Antibody Fv variants against thioredoxin domain-containing protein 17

The target is thioredoxin domain-containing protein 17: MGWEEKPVRGYAEFARTAQQHHGRPIFVLFSGDKDAAGHSWCPDCVTAEPVIRSELHNMPEGSIFIYCQVGDRAYWKDPNNEFRKNLKLTGVPTLLKYGTPQKLVEEECFKNRKY

The starting Fv, numbered sequentially along each chain, is: VH: QVQLVQSGAEVKKPGSSVKVSCKASGYTFTFYFISWVRQAPGQGLEYLGYIDPGIGITNYNDKFKGRVTITADKSTSTAYMELSSLRSEDTAVYYCARHSLLGPAEDFDVWGQGTMVTVSS VL: DVVMTQSPLSLPVTLGQPASISCRSSQSLSDFFPGDGLYWFQQRPGQSPRRLIYKVSNRASGVPDRFSGSGSGTDFTLKISRVEAEDVGVYYCMQLLEAPFTFGQGTKLEIK

Modelled complex:
């Protein structure tokens, strides 16, 4: 069973991790930060994560799954945060295949999932 | 309007290098990858690689590994492709094209005009 | 690498008649996300490639409705319902599922 999870926090860790694995299929879930109890400030992210995780076995052999906590709510609301500025990321949750046009944004991450 | 404008044609000797520029205008440069594609005379299209100008990550087709370097200058909204150790087989038109980080509707929707690179002894 | 194979490589067509171009991939272009990563381009003589179809069946802006795309998995088709003189050129399929992105060999459409 051929995929590997890389949890990261913040833009710099995300970018470094993507660079380290750029030759493999990379799937990224961008999600609002979780607190110590495991609760995210992002209700849609809470809904989306188990749905996305139930589908990870469908990734191609050798895939990297980056679970990226983007920051706290204040950071995310800053329109100049690095995810918005450098990736044109407009919402969380967002699931994408890095380097390709494949993405799901916000409620797309848990509604009408392709199997 | 959204445009990609490339540098002019080049004539090069075998063993030398060429650097082709691709200037973007009419859109936010860091929101799109720039891909490079070439076409030898009478032949099909061949992918060379891309750059994500926002992060600086590059991807190279292993067929050209070691000879292609792709860079970007955010201050001038310009991407560059450098091909070293040129051979006669590298004679081709080189294109840049943008592709979206964030959705398919803008994938390879805009292409540069092409740059003819001729490698001859 | 994903290999893209087009057929036919040469396609002479009488004006006003339909044309069909097949593209097959060495592996499924379906994945986690809806819409297979298959694109069609037209290259008229002396011009840069022009995108016709993105994600199998979505016509790009400005592309006439006589062009349509279909297929899934490993088998895809571009159709032109009624060929016009301006349709002369080479047609390429391209996969954007994974890098390195790869093109079919091209299909040269000619009016006979």
């Amino acid at each position: 069973m051929g995929w590997e999870e890389k949890p990261v926090r913040g833009y710099a860790e995300f970018a470094r991790t993507a660079q380290q694995h750029h030759g493999r299929p990379i799937f990224v879930l961008f999600s609002g930060d979780k607190d110590a109890a495991g609760h995210s400030w992002c209700p849609d992210c809470v809904t989306a994560e188990p749905v996305i995780r139930s589908e990870l076995h469908n990734m191609p052999e050798g895939s990297i799954f980056i679970y990226c906590q983007v920051g706290d709510r204040a950071y995310w609301k800053d329109p100049n945060n690095e995810f918005r500025k450098n990736l044109k990321l407009t919402g969380v949750p967002t699931l994408l295949k890095y380097g390709t046009p494949q993405k799901l944004v916000e409620e797309e991450c848990f509604k009408n999932r392709k199997y | 309007q959204v445009q990609l404008v490339q540098s002019g044609a080049e004539v090069k000797k075998p063993g030398s290098s060429v650097k082709v520029s691709c200037k973007a205008s009419g859109y936010t440069f860091t929101f799109y990858f720039i891909s490079w594609v070439r076409q030898a005379p009478g032949q099909g299209l061949e992918y060379l690689g891309y750059i994500d100008p926002g992060i600086g990550i590059t991807n190279y087709n292993d067929k050209f590994k070691g000879r292609v370097t792709i860079t970007a200058d955010k201050s001038t909204s310009t991407a560059y492709m450098e091909l070293s150790s040129l051979r006669s087989e590298d004679t081709a038109v080189y294109y840049c094209a943008r592709h979206s980080l964030l959705g398919p509707a803008e994938d390879f929707d805009v292409w540069g005009q092409g740059t003819m690179v001729t490698v001859s002894s | 690498d994903v290999v893209m194979t087009q057929s036919p490589l040469s396609l002479p067509v009488t004006l006003g008649q339909p044309a069909s171009i097949s593209c097959r991939s060495s592996q499924s272009l379906s994945d986690f996300f809806p819409g297979d990563g298959l694109y069609w381009f037209q290259q008229r003589p002396g011009q840069s490639p022009r995108r016709l179809i993105y994600k199998v069946s979505n016509r790009a802006s400005g592309v006439p409705d006589r062009f349509s795309g279909s297929g899934s998995g490993t088998d895809f088709t571009l159709k032109i319902s009624r060929v016009e003189a301006e349709d002369v050129g080479v047609y390429y399929c391209m996969q954007l599922l994974e890098a390195p992105f790869t093109f079919g060999q091209g299909t040269k459409l000619e009016i006979k």

All structures and effects on binding described here are computed, and none has been tested experimentally.

The first mutant combines H:D107V/L:D31N (H: and L: mark the binder's heavy and light chains; target residues have no prefix), and its predicted affinity goes up. In CDR-H3, valine lies against Pro101 as the aspartate did, plausibly a better match for a nonpolar ring. In CDR-L1, asparagine gives up a salt bridge to Lys97 but keeps the hydrogen bond to Gln102. That glutamine also exchanges a bond with L:Lys55 for one with the L:Leu97 backbone. Neither mutation can be credited alone, and the pair becomes the parent.

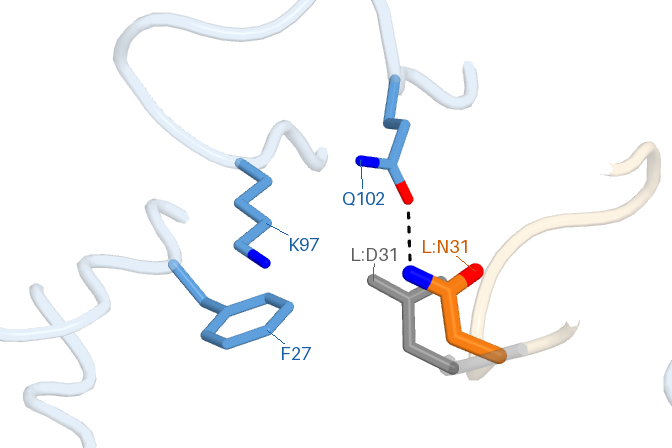
L:D31N near Lys97 and Gln102, with the old side chain gray, the new one orange and target residues blue. Dashes in these pictures mark polar contacts in a single prediction; the discussion ignores those that don't recur across predictions.

Carrying H:I57L/L:F33G/L:P34G, the modeled complex appears less stable than the parent, which is retained. Leucine in CDR-H2 keeps the isoleucine's contacts with Ala18, Gln19, His22 and Tyr98. The glycines, however, remove the L:Phe33 ring from a strand surface that includes Phe27, Leu95 and Leu104, and the L:Pro34 ring from Leu104. Lost hydrophobic packing and a looser CDR-L1 are the likely costs.

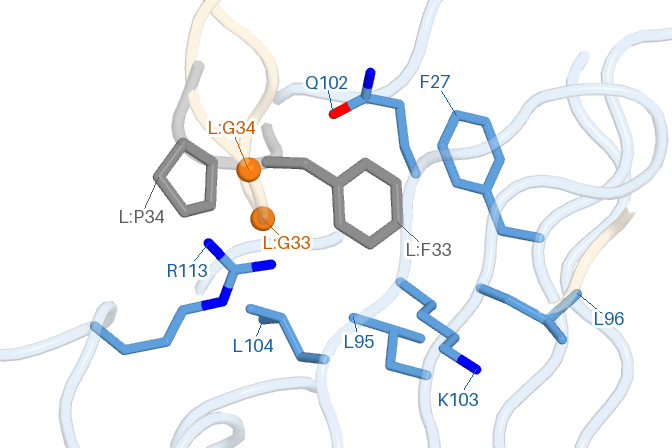
L:F33G/L:P34G with Phe27, Leu95 and Leu104.

In the H:L102V mutant, the binder's predicted hold on the target is essentially unchanged. Like leucine, valine at this CDR-H3 position rests on Lys88 and bonds to Lys103 through its backbone, so the longer side chain seems unnecessary. The parent stays as it is.

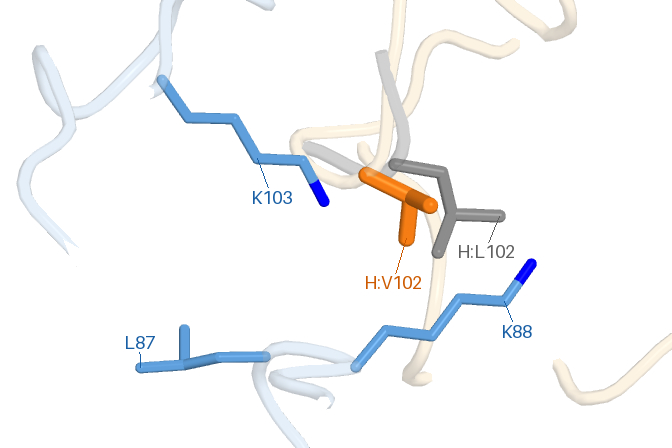
H:L102V with Leu87, Lys88 and Lys103.

Introducing L:G37Q is expected to raise binding. Glycine at this CDR-L1 position makes no lasting contact, whereas glutamine reaches Gln102 and lies against it. The gain probably comes from this added contact surface, and the mutation is carried forward.

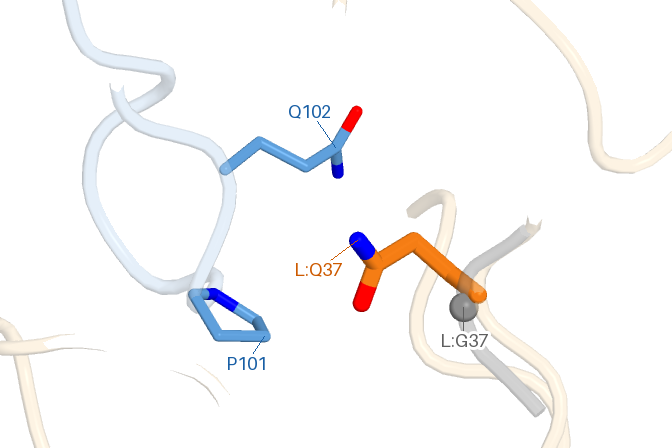
L:G37Q beside Pro101 and Gln102.

The computed consequence of H:H99Y is preserved binding. Histidine in CDR-H3 forms a hydrogen bond with the Gly99 backbone, and tyrosine keeps such a bond while also packing against the glycine. The extra contact brings no clear benefit here, and the mutant is set aside.

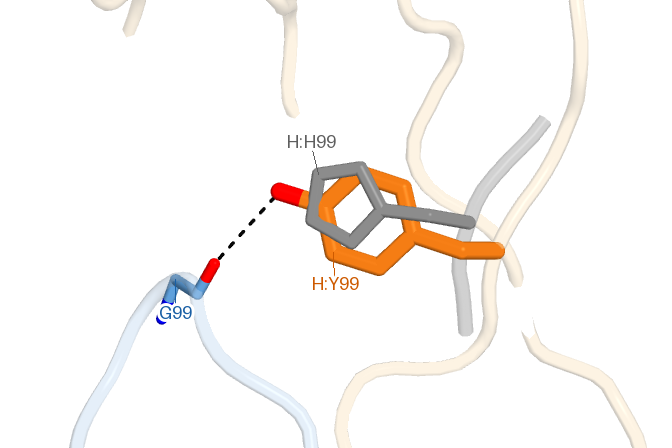
H:H99Y beside Gly99.

Predicted affinity for the H:F31G/H:H99Y/H:L102V mutant goes up sharply. Glycine in CDR-H1 only grazes Lys85 and Lys88, where the phenylalanine had packed, and neighboring H:Thr30 gains a hydrogen bond to Asn86. H:Tyr99 again adds packing at Gly99, while H:Val102 stays on Lys88 and trades its backbone bond to Lys103 for packing. Elsewhere, H:Leu101 meets Leu96 and L:Gln37 bonds to the Pro101 backbone. Both CDR-H3 mutations are neutral singly, so the gain may reflect loops that settle better without the phenyl ring, or cooperation among the changes; H:F31G is not tested alone. All three enter the parent.

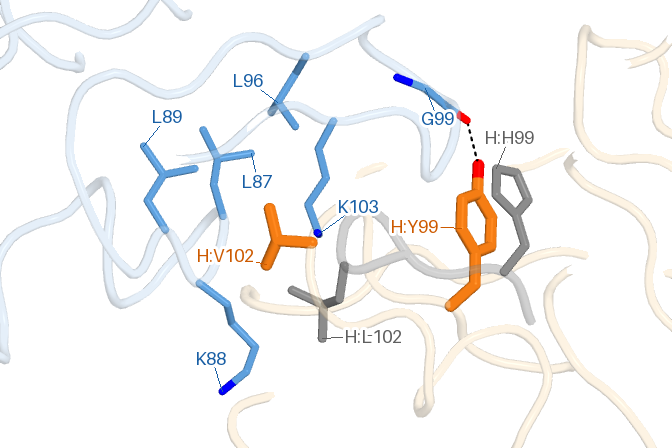
H:H99Y/H:L102V with Lys88, Leu96, Gly99 and Lys103.

With H:Y32I/H:F33S, the modeled complex appears far less stable than this new parent. Isoleucine maintains the tyrosine's contact with Lys88, but serine loses the phenylalanine's packing against Tyr98 and Gly99, and several contacts shift in other loops. Uncovering this target loop is the likelier cause, although the two CDR-H1 mutations are not separated. Neither is kept.

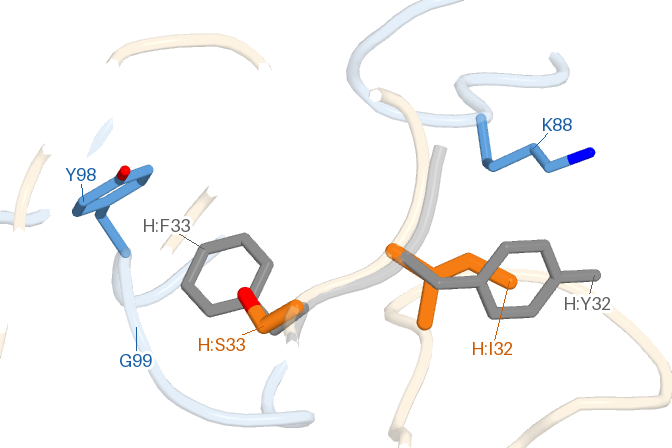
H:Y32I/H:F33S with Lys88, Tyr98 and Gly99.

In the H:Y99T mutant, the binder's computed hold is much weaker, and tyrosine stays. Threonine loses both the hydrogen bond and the packing at Gly99, and H:Leu101 leaves Leu96. Although it also bears a hydroxyl, threonine is presumably too short to span a gap that histidine and tyrosine both cross.

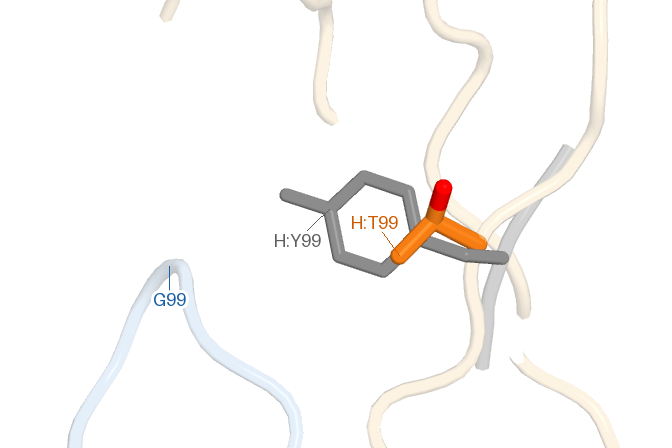
H:Y99T beside Gly99.

Introducing H:I55H is predicted to lower binding. The CDR-H2 isoleucine sits on a helical patch formed by Tyr11, Phe14 and Ala15, and histidine loses the contact with Phe14. A flat, polar ring probably suits this hydrophobic patch less well than a branched aliphatic chain, and the parent keeps isoleucine.

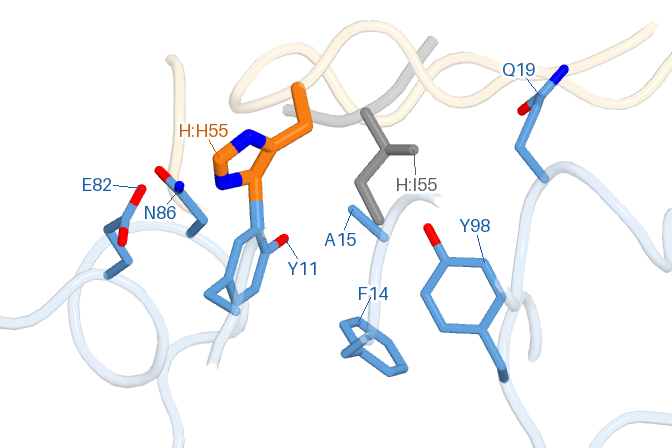
H:I55H with Tyr11, Phe14 and Ala15.

The expected consequence of H:I55L/L:F32S/L:F33W is weakened binding. Leucine also loses Phe14, though it gains Tyr98 and a backbone bond to Gln19. Serine abandons the packing of L:Phe32 against Asn58, Leu95 and Tyr115, along with its backbone bond to Arg113. Tryptophan covers most of the L:Phe33 site and reaches Lys114 and Tyr115, but leaves Gln102. The new contacts apparently fail to offset the losses, though no single mutation can be blamed, and the parent stands.

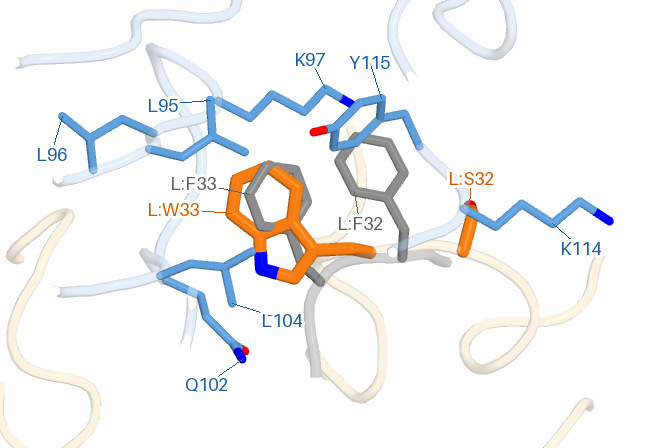
L:F32S/L:F33W with Leu95, Leu104, Lys114 and Tyr115.

Predicted affinity for the L:F33L mutant stays about the same. Leucine retains most of the ring's partners, including Phe27, Leu95 and Leu104, and exchanges Lys103 for Leu96. Its backbone bonds to Gln102, while those of L:Leu96 and L:Leu97 cease to. The patch thus seems to accept aliphatic as well as aromatic cover. The mutation is not adopted.

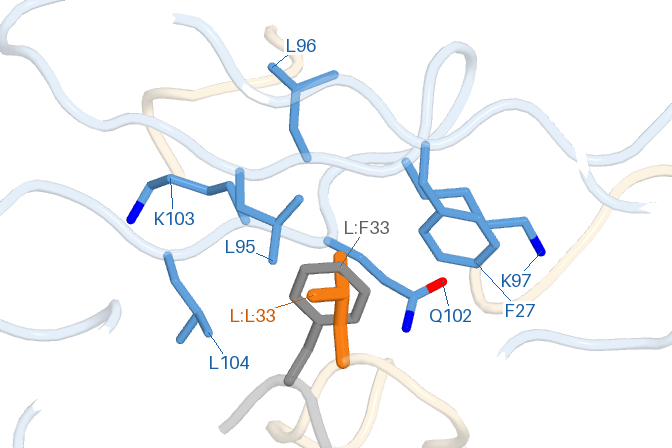
L:F33L with Phe27, Leu95, Gln102 and Leu104.

Carrying L:F32W/L:F33N, the modeled complex appears about as stable as the parent. Asparagine withdraws from the hydrophobic patch, touching Gln102 and bonding to the Lys103 backbone. Tryptophan leaves Asn58 and Leu95 and takes over Phe27, Lys97 and Leu104, previously covered by L:Phe33. This suggests that either position can supply the hydrophobic group. The parent is unchanged.

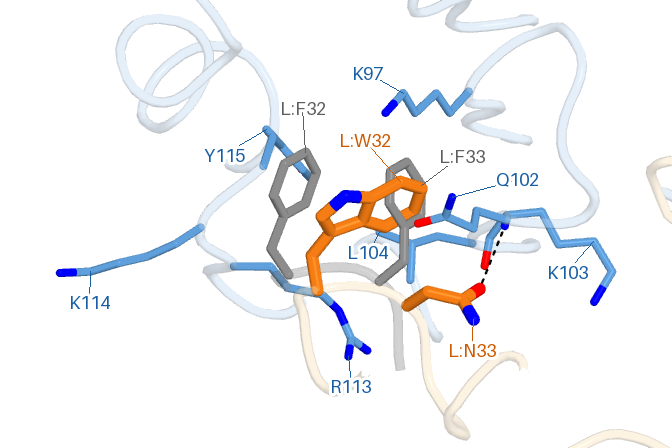
L:F32W/L:F33N with Lys97, Gln102, Lys103 and Leu104.

In the H:E106R mutant, the binder's predicted hold is weaker. Neither residue at this CDR-H3 position contacts the target consistently, so direct contacts do not explain the result. Reversing a charge near a lysine-rich surface may contribute, as may the lost contacts of L:Phe32 with Tyr115 and L:Leu96 with Gln102. Glutamate is retained.

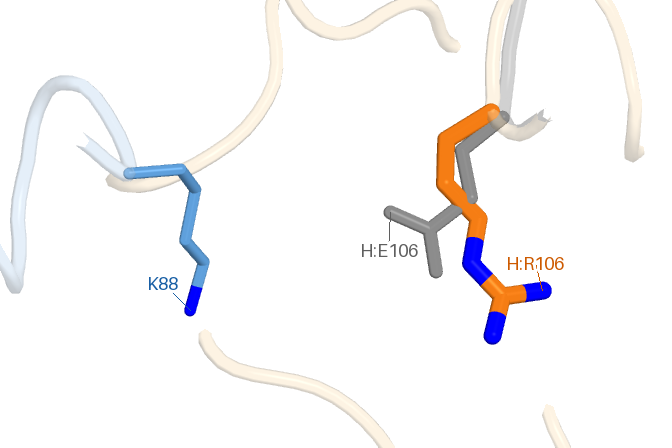
H:E106R with Lys88.

Introducing L:N31G is expected to leave binding intact. Glycine forfeits the asparagine's hydrogen bond to Gln102 and only brushes Tyr115, and L:Gln37 loses Pro101. Meanwhile Lys88 gains a hydrogen bond with H:Tyr32 and a salt bridge with H:Glu106, which may compensate. The mutant does not replace the parent.

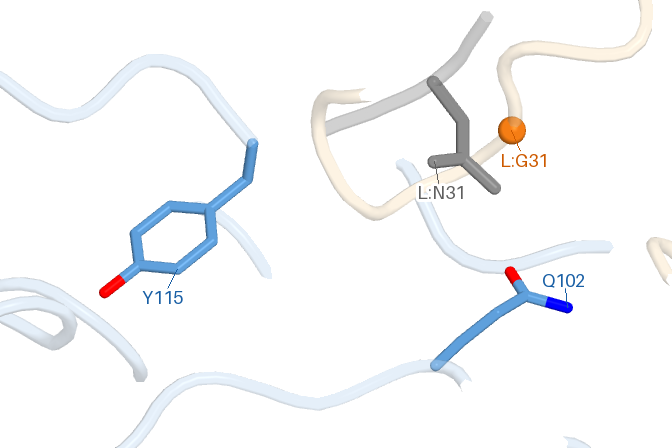
L:N31G with Gln102 and Tyr115.

The best design overall carries H:F31G/H:H99Y/H:L102V/H:D107V/L:D31N/L:G37Q and is predicted to bind far better than the starting Fv. Its sequence is: VH: QVQLVQSGAEVKKPGSSVKVSCKASGYTFTGYFISWVRQAPGQGLEYLGYIDPGIGITNYNDKFKGRVTITADKSTSTAYMELSSLRSEDTAVYYCARYSLVGPAEVFDVWGQGTMVTVSS VL: DVVMTQSPLSLPVTLGQPASISCRSSQSLSNFFPGDQLYWFQQRPGQSPRRLIYKVSNRASGVPDRFSGSGSGTDFTLKISRVEAEDVGVYYCMQLLEAPFTFGQGTKLEIK

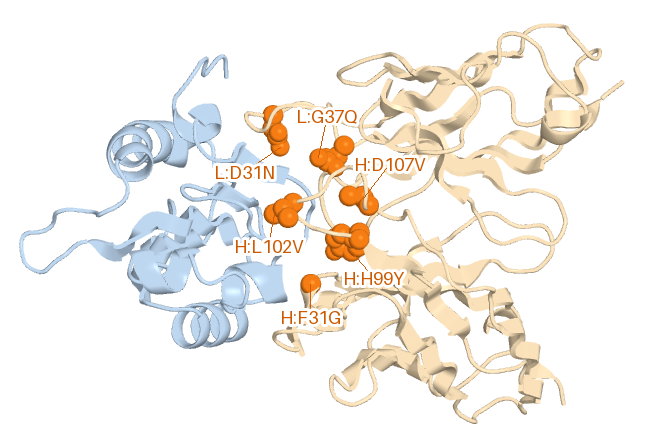
The final complex, with the target pale blue, the binder pale orange and side chains that differ from the start as orange spheres.

The predictions favor a binder that encloses the target segment from Tyr98 to Gln102 with both chains. On the heavy side, this means an aromatic ring at H:33 over Tyr98 and Gly99, and a residue at H:99 long enough to bond to the Gly99 backbone, either tyrosine or histidine. On the light side, glutamine at L:37 adds contact with Pro101 and Gln102. Glycine at H:31, valines at H:102 and H:107, and asparagine at L:31 belong to favorable combinations, without evidence that any helps alone.

Two hydrophobic patches complete the site. The helix bearing Tyr11, Phe14 and Ala15 is best served by isoleucine at H:55, among the residues tried. The strand surface of Phe27, Leu95 and Leu104 favors a sizable hydrophobic side chain from CDR-L1, whether phenylalanine or leucine at L:33 or tryptophan at L:32. The models argue against small residues that leave this surface or Gly99 uncovered, a polar ring at H:55, and arginine in place of H:Glu106.